# Substitutions in a minibinder against a serine hydrolase domain

The target was a serine hydrolase domain-containing protein from the Hyaloscypha hepaticicola/Rhizoscyphus ericae species complex.

Target sequence: MSKSKILCLHGAYTSGEIFRLQLGQLVTRLEKEQNLELHFLDGLVETECQEDMRSMFRGPYYSWCSMLSDNKLVDYESAKQALDFVLDIIVEDGPFDGIMGFSQGAALALALLLRYATDHPLDPAYTICKFAIFFSCVGINEEQNQWDNGNLLSIPSLHVFDKNDSMVSNSLGLER

Starting binder: MKEFVIVFNVPPDPDDPERGNRILQFIVDYALDHVEEFFAIFFGLDGDDDDDRDFFIYVEFRR

In silico complex, binder last:
Amino acid sequence: MSKSKILCLHGAYTSGEIFRLQLGQLVTRLEKEQNLELHFLDGLVETECQEDMRSMFRGPYYSWCSMLSDNKLVDYESAKQALDFVLDIIVEDGPFDGIMGFSQGAALALALLLRYATDHPLDPAYTICKFAIFFSCVGINEEQNQWDNGNLLSIPSLHVFDKNDSMVSNSLGLER
Amino acid sequence: MKEFVIVFNVPPDPDDPERGNRILQFIVDYALDHVEEFFAIFFGLDGDDDDDRDFFIYVEFRR
Repeated sequence: MSKSKILCLHGAYTSGEIFRLQLGQLVTRLEKEQNLELHFLDGLVETECQEDMRSMFRGPYYSWCSMLSDNKLVDYESAKQALDFVLDIIVEDGPFDGIMGFSQGAALALALLLRYATDHPLDPAYTICKFAIFFSCVGINEEQNQWDNGNLLSIPSLHVFDKNDSMVSNSLGLER
Repeated sequence: MKEFVIVFNVPPDPDDPERGNRILQFIVDYALDHVEEFFAIFFGLDGDDDDDRDFFIYVEFRR
């Protein structure tokens, strides 16, 4: 019986291997108890490690996109390349039943699903994957669920975030 | 104190919901049963946070 596959996209300045270790026992349980095959992909841009991560995880380290100097916006051309790259992997190595991302990887996964739906409005919603999991995808706020990009997806999704970051940053206008 | 939110978004008319919903529910159940291990997924953001070891997870189901 063939296993269901999940494509996993790491956070900026880490790696597929680091994401696997970061998830820890969750990976083991998904593989053993849910009969899943998790595929950890490395980003296009080789980078240096953030802060003390090097003492916990060895390189190499990657990001998906190049960032503008103040890190507020990604380079649009770099983001487009990352989206095209991940889509190519899904086409060539798929089908994948799920996609899972952390931080930058979660944002990339969400952007991919939304772009595909916009570009292919007649395709079934599950053409790319059947479910999605987003860890710390956006500056999550609780004021209006309309900012929860999960409402724009036609597949089931799980959004996981630290409420205190979201409450301080978004709900009180402390984001800037 | 760390407070994590899990939003389980289920669209009104999913094409093949049972497998995906089961896997997502499994992750929710794992988080609730293994709070400290689940929190460790996020530990690489700011280094050690020793002053409050209590974690709360809030689960919302949305349509």

Every structure and outcome below was a computed prediction, not a laboratory measurement.

## Trial 1: K2->L and P11->I

Binder K2, in the first strand, formed a salt bridge with target D162, while loop residue P11 lay against target S154, I155 and P156. The substitutions boosted predicted affinity, and this variant became the working design. L2 made no lasting contact, so the salt bridge appeared dispensable. I11 kept proline's neighbors, and its branched side chain may have fitted them better.

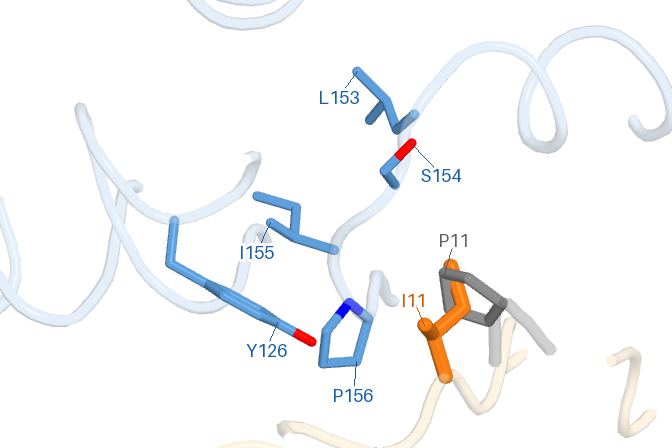
P11->I near target S154, I155 and P156, with the old side chain gray, the new one orange and target residues blue. Dashes in these pictures mark polar contacts in a single prediction; some don't hold up in repeat predictions, and the text doesn't count them.

## Trial 2: F4->P and R62->M

Binder F4, in the first strand, touched target D162; R62, in the second, hydrogen-bonded to the backbone of target W147. For predicted binding, the pair was very harmful and was dropped. The binder shifted, and both new residues only grazed the target. Proline, lacking a backbone NH, may have distorted the strand, while methionine could not replace arginine's hydrogen bond.

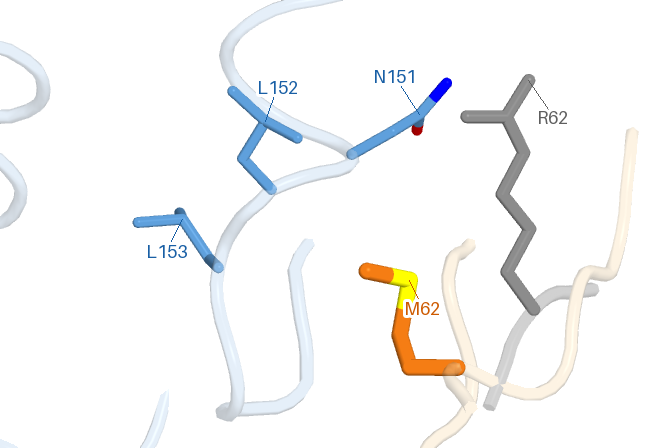
R62->M near target N151, L152 and L153, with the old binder laid onto the new pose.

## Trial 3: V7->I and D16->E

Binder strand residue V7 made a backbone hydrogen bond with target H159, and loop residue D16 had no lasting contact. The substitutions seemed to help modelled binding and entered the working design. I7 kept the bond and reached target F161, while E16 formed a salt bridge with target K130. Either side chain's extra carbon could have supplied useful reach.

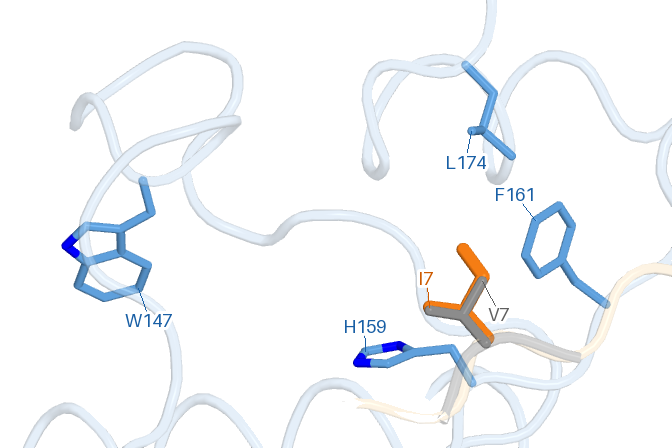
V7->I beside target W147, H159 and F161.

## Trial 4: E3->L and F4->M

Binder E3 met target K163 through both a backbone hydrogen bond and close packing, and F4 touched target D162. The substitutions compromised predicted affinity and were discarded. L3 kept the bond and added target V168, while M4 moved to target V160. Losing a negative charge beside K163 may have mattered, as may the disappearance of binder E16's salt bridge.

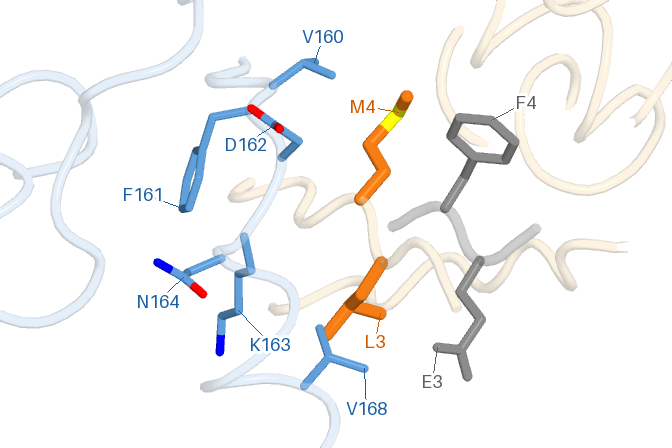
E3->L and F4->M along target V160 to N164, with V168 nearby.

## Trial 5: L24->A and Y30->F

In the binder's first helix, L24 nestled among target F131, I133, P156, S157 and L158. Y30 lay against target L26 and R29, hydrogen-bonding to the L26 backbone. The pair was harmful to computed binding and was not kept. A24 reached only L158, and F30 stayed in contact but lost the bond. Both an underfilled hydrophobic patch and the missing hydroxyl were plausible causes.

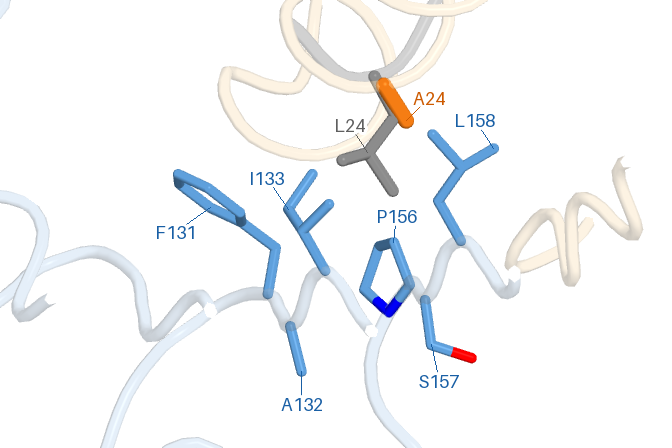
L24->A beside target F131, I133, P156 and L158.

## Trial 6: E3->L and V5->W

Binder E3 and V5 paired through their backbones with target K163 and F161, respectively. In the model, the substitutions seemed to hurt binding badly, leaving the working design unchanged. Both new residues kept those bonds, but binder I11 and N21 lost target P156. Bulky tryptophan may have displaced the binder, although the local contacts did not explain so large a loss.

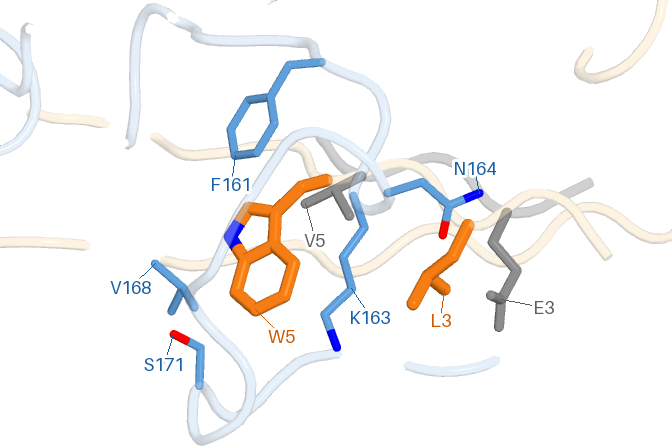
V5->W and E3->L near target F161, K163 and V168.

## Trial 7: Y30->F and F42->Y

Binder Y30 hydrogen-bonded to the backbone of target L26, while F42, in the second helix, sat among target F102, V160 and F161. The substitutions lowered predicted affinity and were set aside. F30 lost its bond, whereas Y42 gained hydrogen bonds to target S136, V160 and L172. These may not have repaid the cost of burying a hydroxyl in largely nonpolar surroundings.

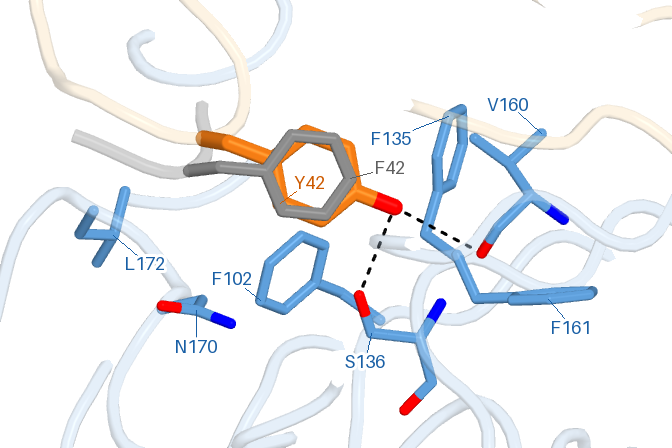
F42->Y among target F102, F135, S136, V160 and L172.

## Trial 8: F38->M and I41->F

In the binder's second helix, F38 touched target L26, F135 and V160, and I41 touched target F19, Q22, F102 and F135. For modelled binding, the pair was severely harmful and was rejected. M38 merely brushed F135, and F41 contacted only target Q22 and L23. Both remained hydrophobic, suggesting that this surface also demanded the proper shape.

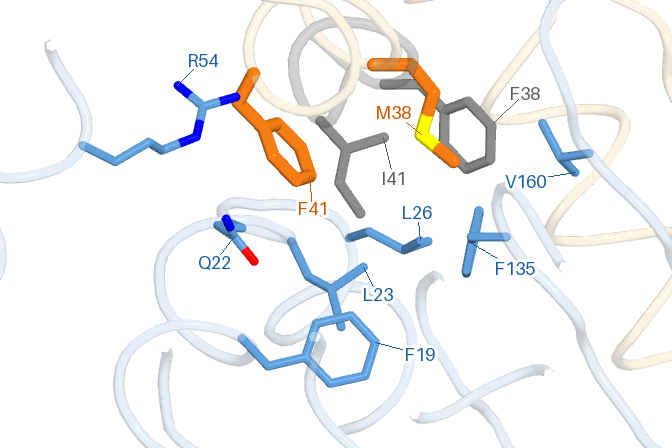
I41->F and F38->M near target Q22, L23, F135 and V160.

## Trial 9: F38->L and I41->D

Binder F38 and I41 both rested against target F135 and its nonpolar neighbors. These substitutions seemed to hurt predicted binding greatly and were also dropped. L38 had no lasting contact, D41 retained only target Q22, and binder F42 lost target V160 and F161. Leucine probably could not replace the broad ring, and charged aspartate was ill suited to an aromatic patch.

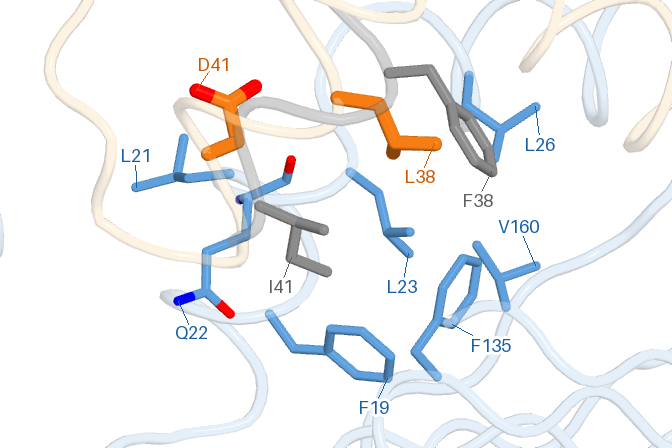
I41->D and F38->L near target F19, Q22, F135 and V160.

## Trial 10: I11->L and I27->V

Binder I11 lay along target S154 to P156, and I27, in the first helix, touched target L26, L30, I133 and L158. The substitutions left predicted affinity about the same and were not adopted. L11 kept the same partners, while V27 retained only L158. Both sites apparently tolerated a similar aliphatic residue, even with some packing lost.

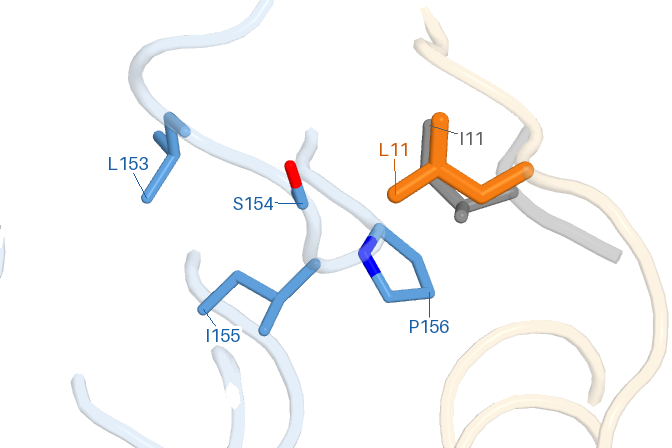
I11->L beside target S154, I155 and P156.

## Trial 11: P17->A and D33->E

Neither P17 nor D33, both in the binder's first helix, made lasting contact with the target. For predicted binding, the pair was beneficial, and it joined the working design. A17 touched target P156, E33 made no lasting contact, and binder E16 lost its salt bridge. The new contact may have helped, as may the tendency of alanine and glutamate to favor helices.

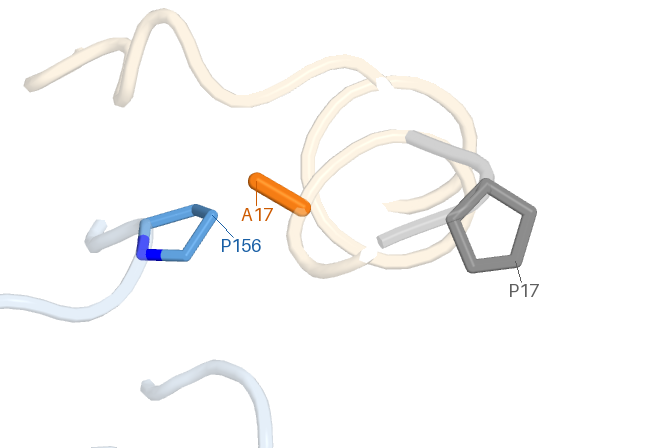
P17->A beside target P156, with the old binder laid onto the new pose.

## Trial 12: F8->L and Y58->S

Binder F8, in the first strand, touched target L158, and Y58, in the second, lay against target K163. The substitutions seemed to hurt computed binding severely and were discarded. L8 still reached L158, but S58 made no lasting contact. The likelier cause was loss of the aromatic ring, which could have supported both the lysine's long side chain and the binder's own fold.

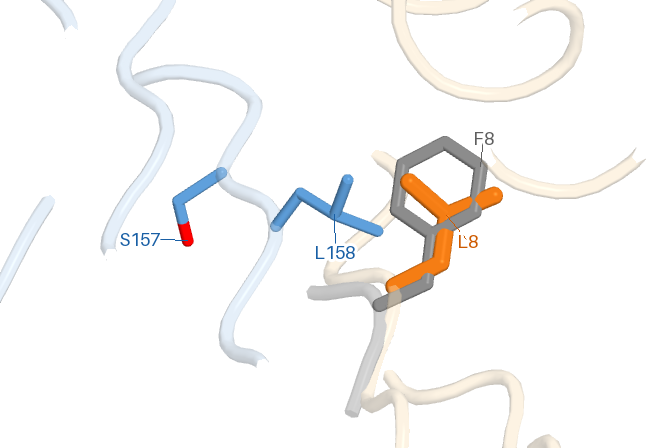
F8->L beside target S157 and L158.

## Trial 13: L24->W and R62->F

Binder L24 filled the patch around target I133 and L158, while R62 hydrogen-bonded to the backbone of target Q144. The substitutions sharply compromised predicted affinity and were rejected. The model could not place this binder reliably, so its contacts were uncertain. Tryptophan may have overfilled the patch, and phenylalanine lacked arginine's hydrogen-bonding side chain.

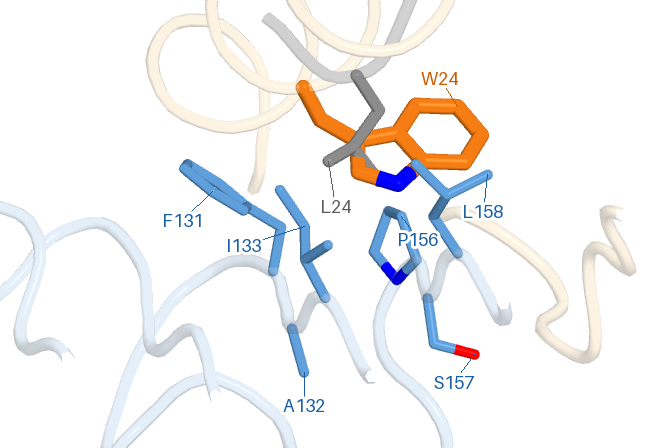
L24->W near target F131, I133, P156 and L158.

## Trial 14: I27->N and F42->H

Binder I27 touched target L26, L30, I133 and L158; F42 touched target F102, F135, S136, V160 and F161. The pair was very harmful to modelled binding and was not kept. Again, no dependable binding arrangement emerged. Making both helices more polar where they met hydrophobic surfaces probably weakened their anchoring.

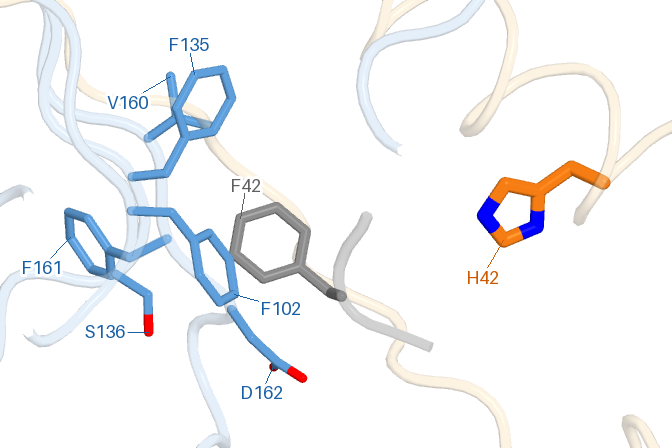
F42->H near target F102, F135 and V160, with the variant laid onto the earlier design's pose.

## Trial 15: F4->L and F8->L

In the binder's first strand, F4 touched target D162 and F8 touched target L158. The substitutions seemed to help predicted binding and became part of the working design. L4 moved to target V160, and L8 retained L158. Leucine may have fitted better, although M4 had also reached V160 in trial 4, so that contact alone was no explanation. The result pointed further toward Y58->S as the problem in trial 12.

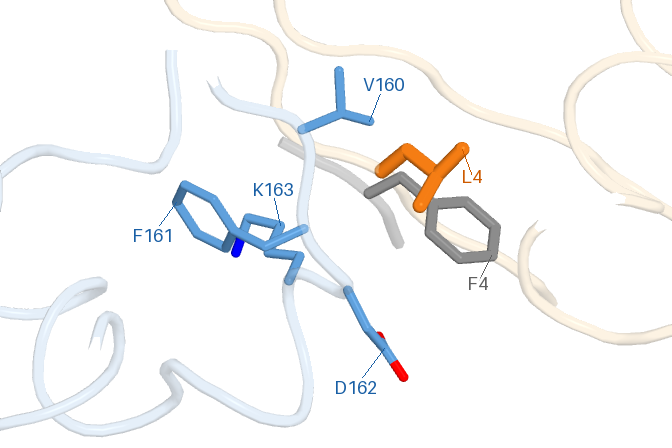
F4->L near target V160, F161 and D162.

## Trial 16: E3->M and F42->Y

Binder E3 paired with target K163, and F42 sat against target F102, F135 and V160. The substitutions compromised predicted affinity and were dropped. M3 kept the backbone bond. Y42 hydrogen-bonded to target S136 and the D162 backbone but left F102 and F135. As in trial 7, added hydrogen bonds brought no overall gain, though the lost charge at position 3 could also have contributed.

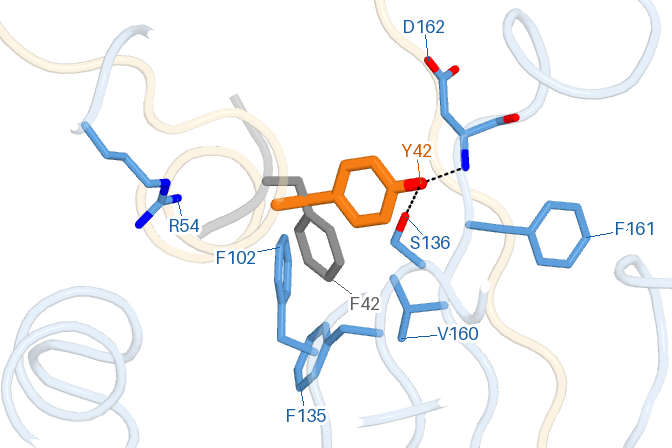
F42->Y near target F102, F135, S136 and D162.

## Trial 17: E3->N and L24->A

Binder E3 hydrogen-bonded to the backbone of target K163, while L24 touched target I133, P156, S157 and L158. For computed binding, the pair was harmful and was set aside. N3 lost the bond and only skimmed the target, and A24 again reached just L158. A loosened strand end and an underfilled patch were both plausible causes.

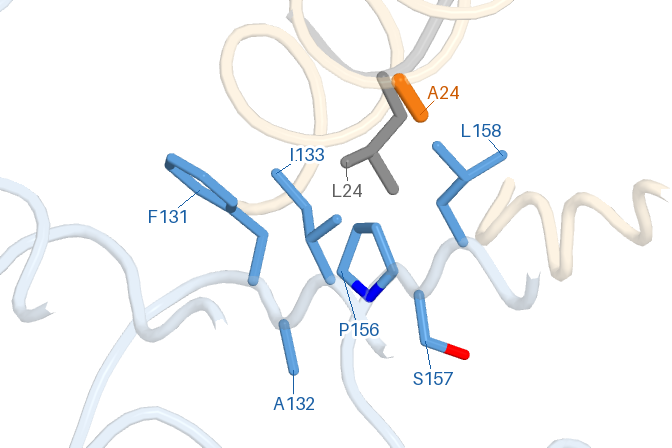
L24->A near target I133, P156, S157 and L158.

## Trial 18: F42->Y and G44->S

Binder F42 lay against target F102, F135 and V160, whereas loop residue G44 had no lasting contact. The substitutions seemed to hurt modelled binding greatly and were rejected. Y42 touched only target S136 and F161, and S44 gained no partner. The hydroxyl again looked unwelcome, and serine may have restricted a turn that needed glycine's flexibility.

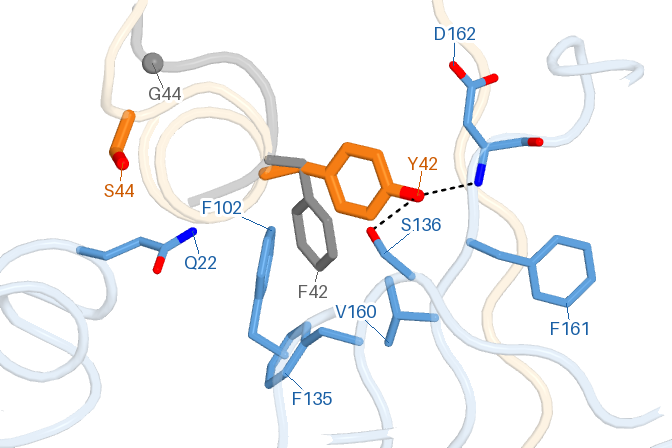
F42->Y and G44->S near target F102, F135, S136 and F161.

## Trial 19: I41->L and F43->G

In the binder's second helix, I41 touched target Q22 and L23, with a backbone hydrogen bond to Q22, and F43 touched target D162. The substitutions greatly reduced predicted affinity and were discarded. L41 added target F102 and F135 but lost the bond; G43 made no lasting contact, and binder F42 lost F102. Glycine may have destabilized the helix while also removing a large contact surface.

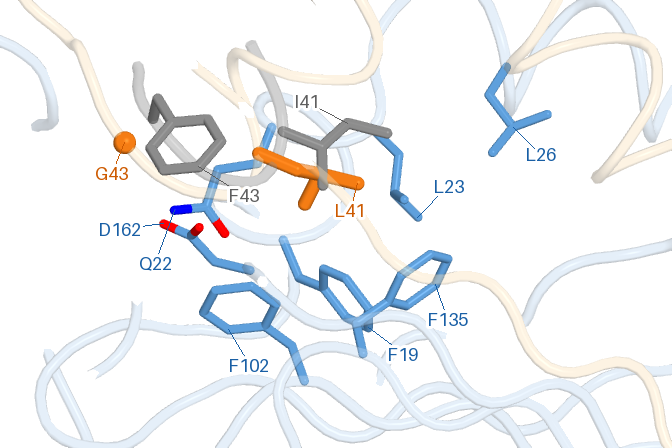
I41->L and F43->G near target Q22, L23, F102, F135 and D162.

## The resulting design and what the target favored

The working design from trial 15 was the best overall, with a confidently modelled interface and far better predicted binding than the start. It carried K2->L, F4->L, V7->I, F8->L, P11->I, D16->E, P17->A and D33->E.

Final binder: MLELVIILNVIPDPDEAERGNRILQFIVDYALEHVEEFFAIFFGLDGDDDDDRDFFIYVEFRR

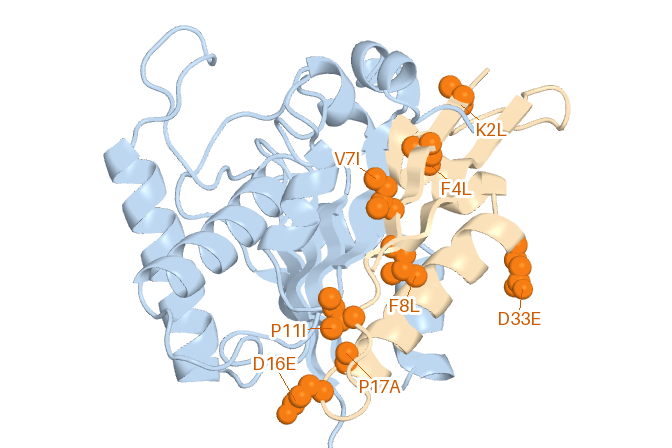
The final complex, with the target pale blue, the binder pale orange and side chains that differ from the start as orange spheres.

Because substitutions came in pairs, preferences at single positions remained inferences. The predictions favored a binder strand whose residues 3, 5, 7 and 9 paired through their backbones with target K163, F161, H159 and S157. Medium-sized aliphatic side chains suited binder positions 4 to 8 and 11, with glutamate at 3 and tyrosine at 58 beside target K163.

In the binder's first helix, the predictions favored alanine at 17, leucine at 24 and isoleucine or valine at 27, covering target P156, I133 and L158, plus Y30 for its hydrogen bond to target L26. In the second, they favored keeping F38, I41, F42 and F43, with F42 against target F102, F135 and V160.

Changes to avoid, on these predictions, were proline or tryptophan in the pairing strand, a much smaller or larger residue at binder position 24, polar groups at 27, 41 or 42, and removal of the rings at 38, 43 or 58. A close hydrophobic fit generally fared better than extra bulk or additional buried hydrogen bonds.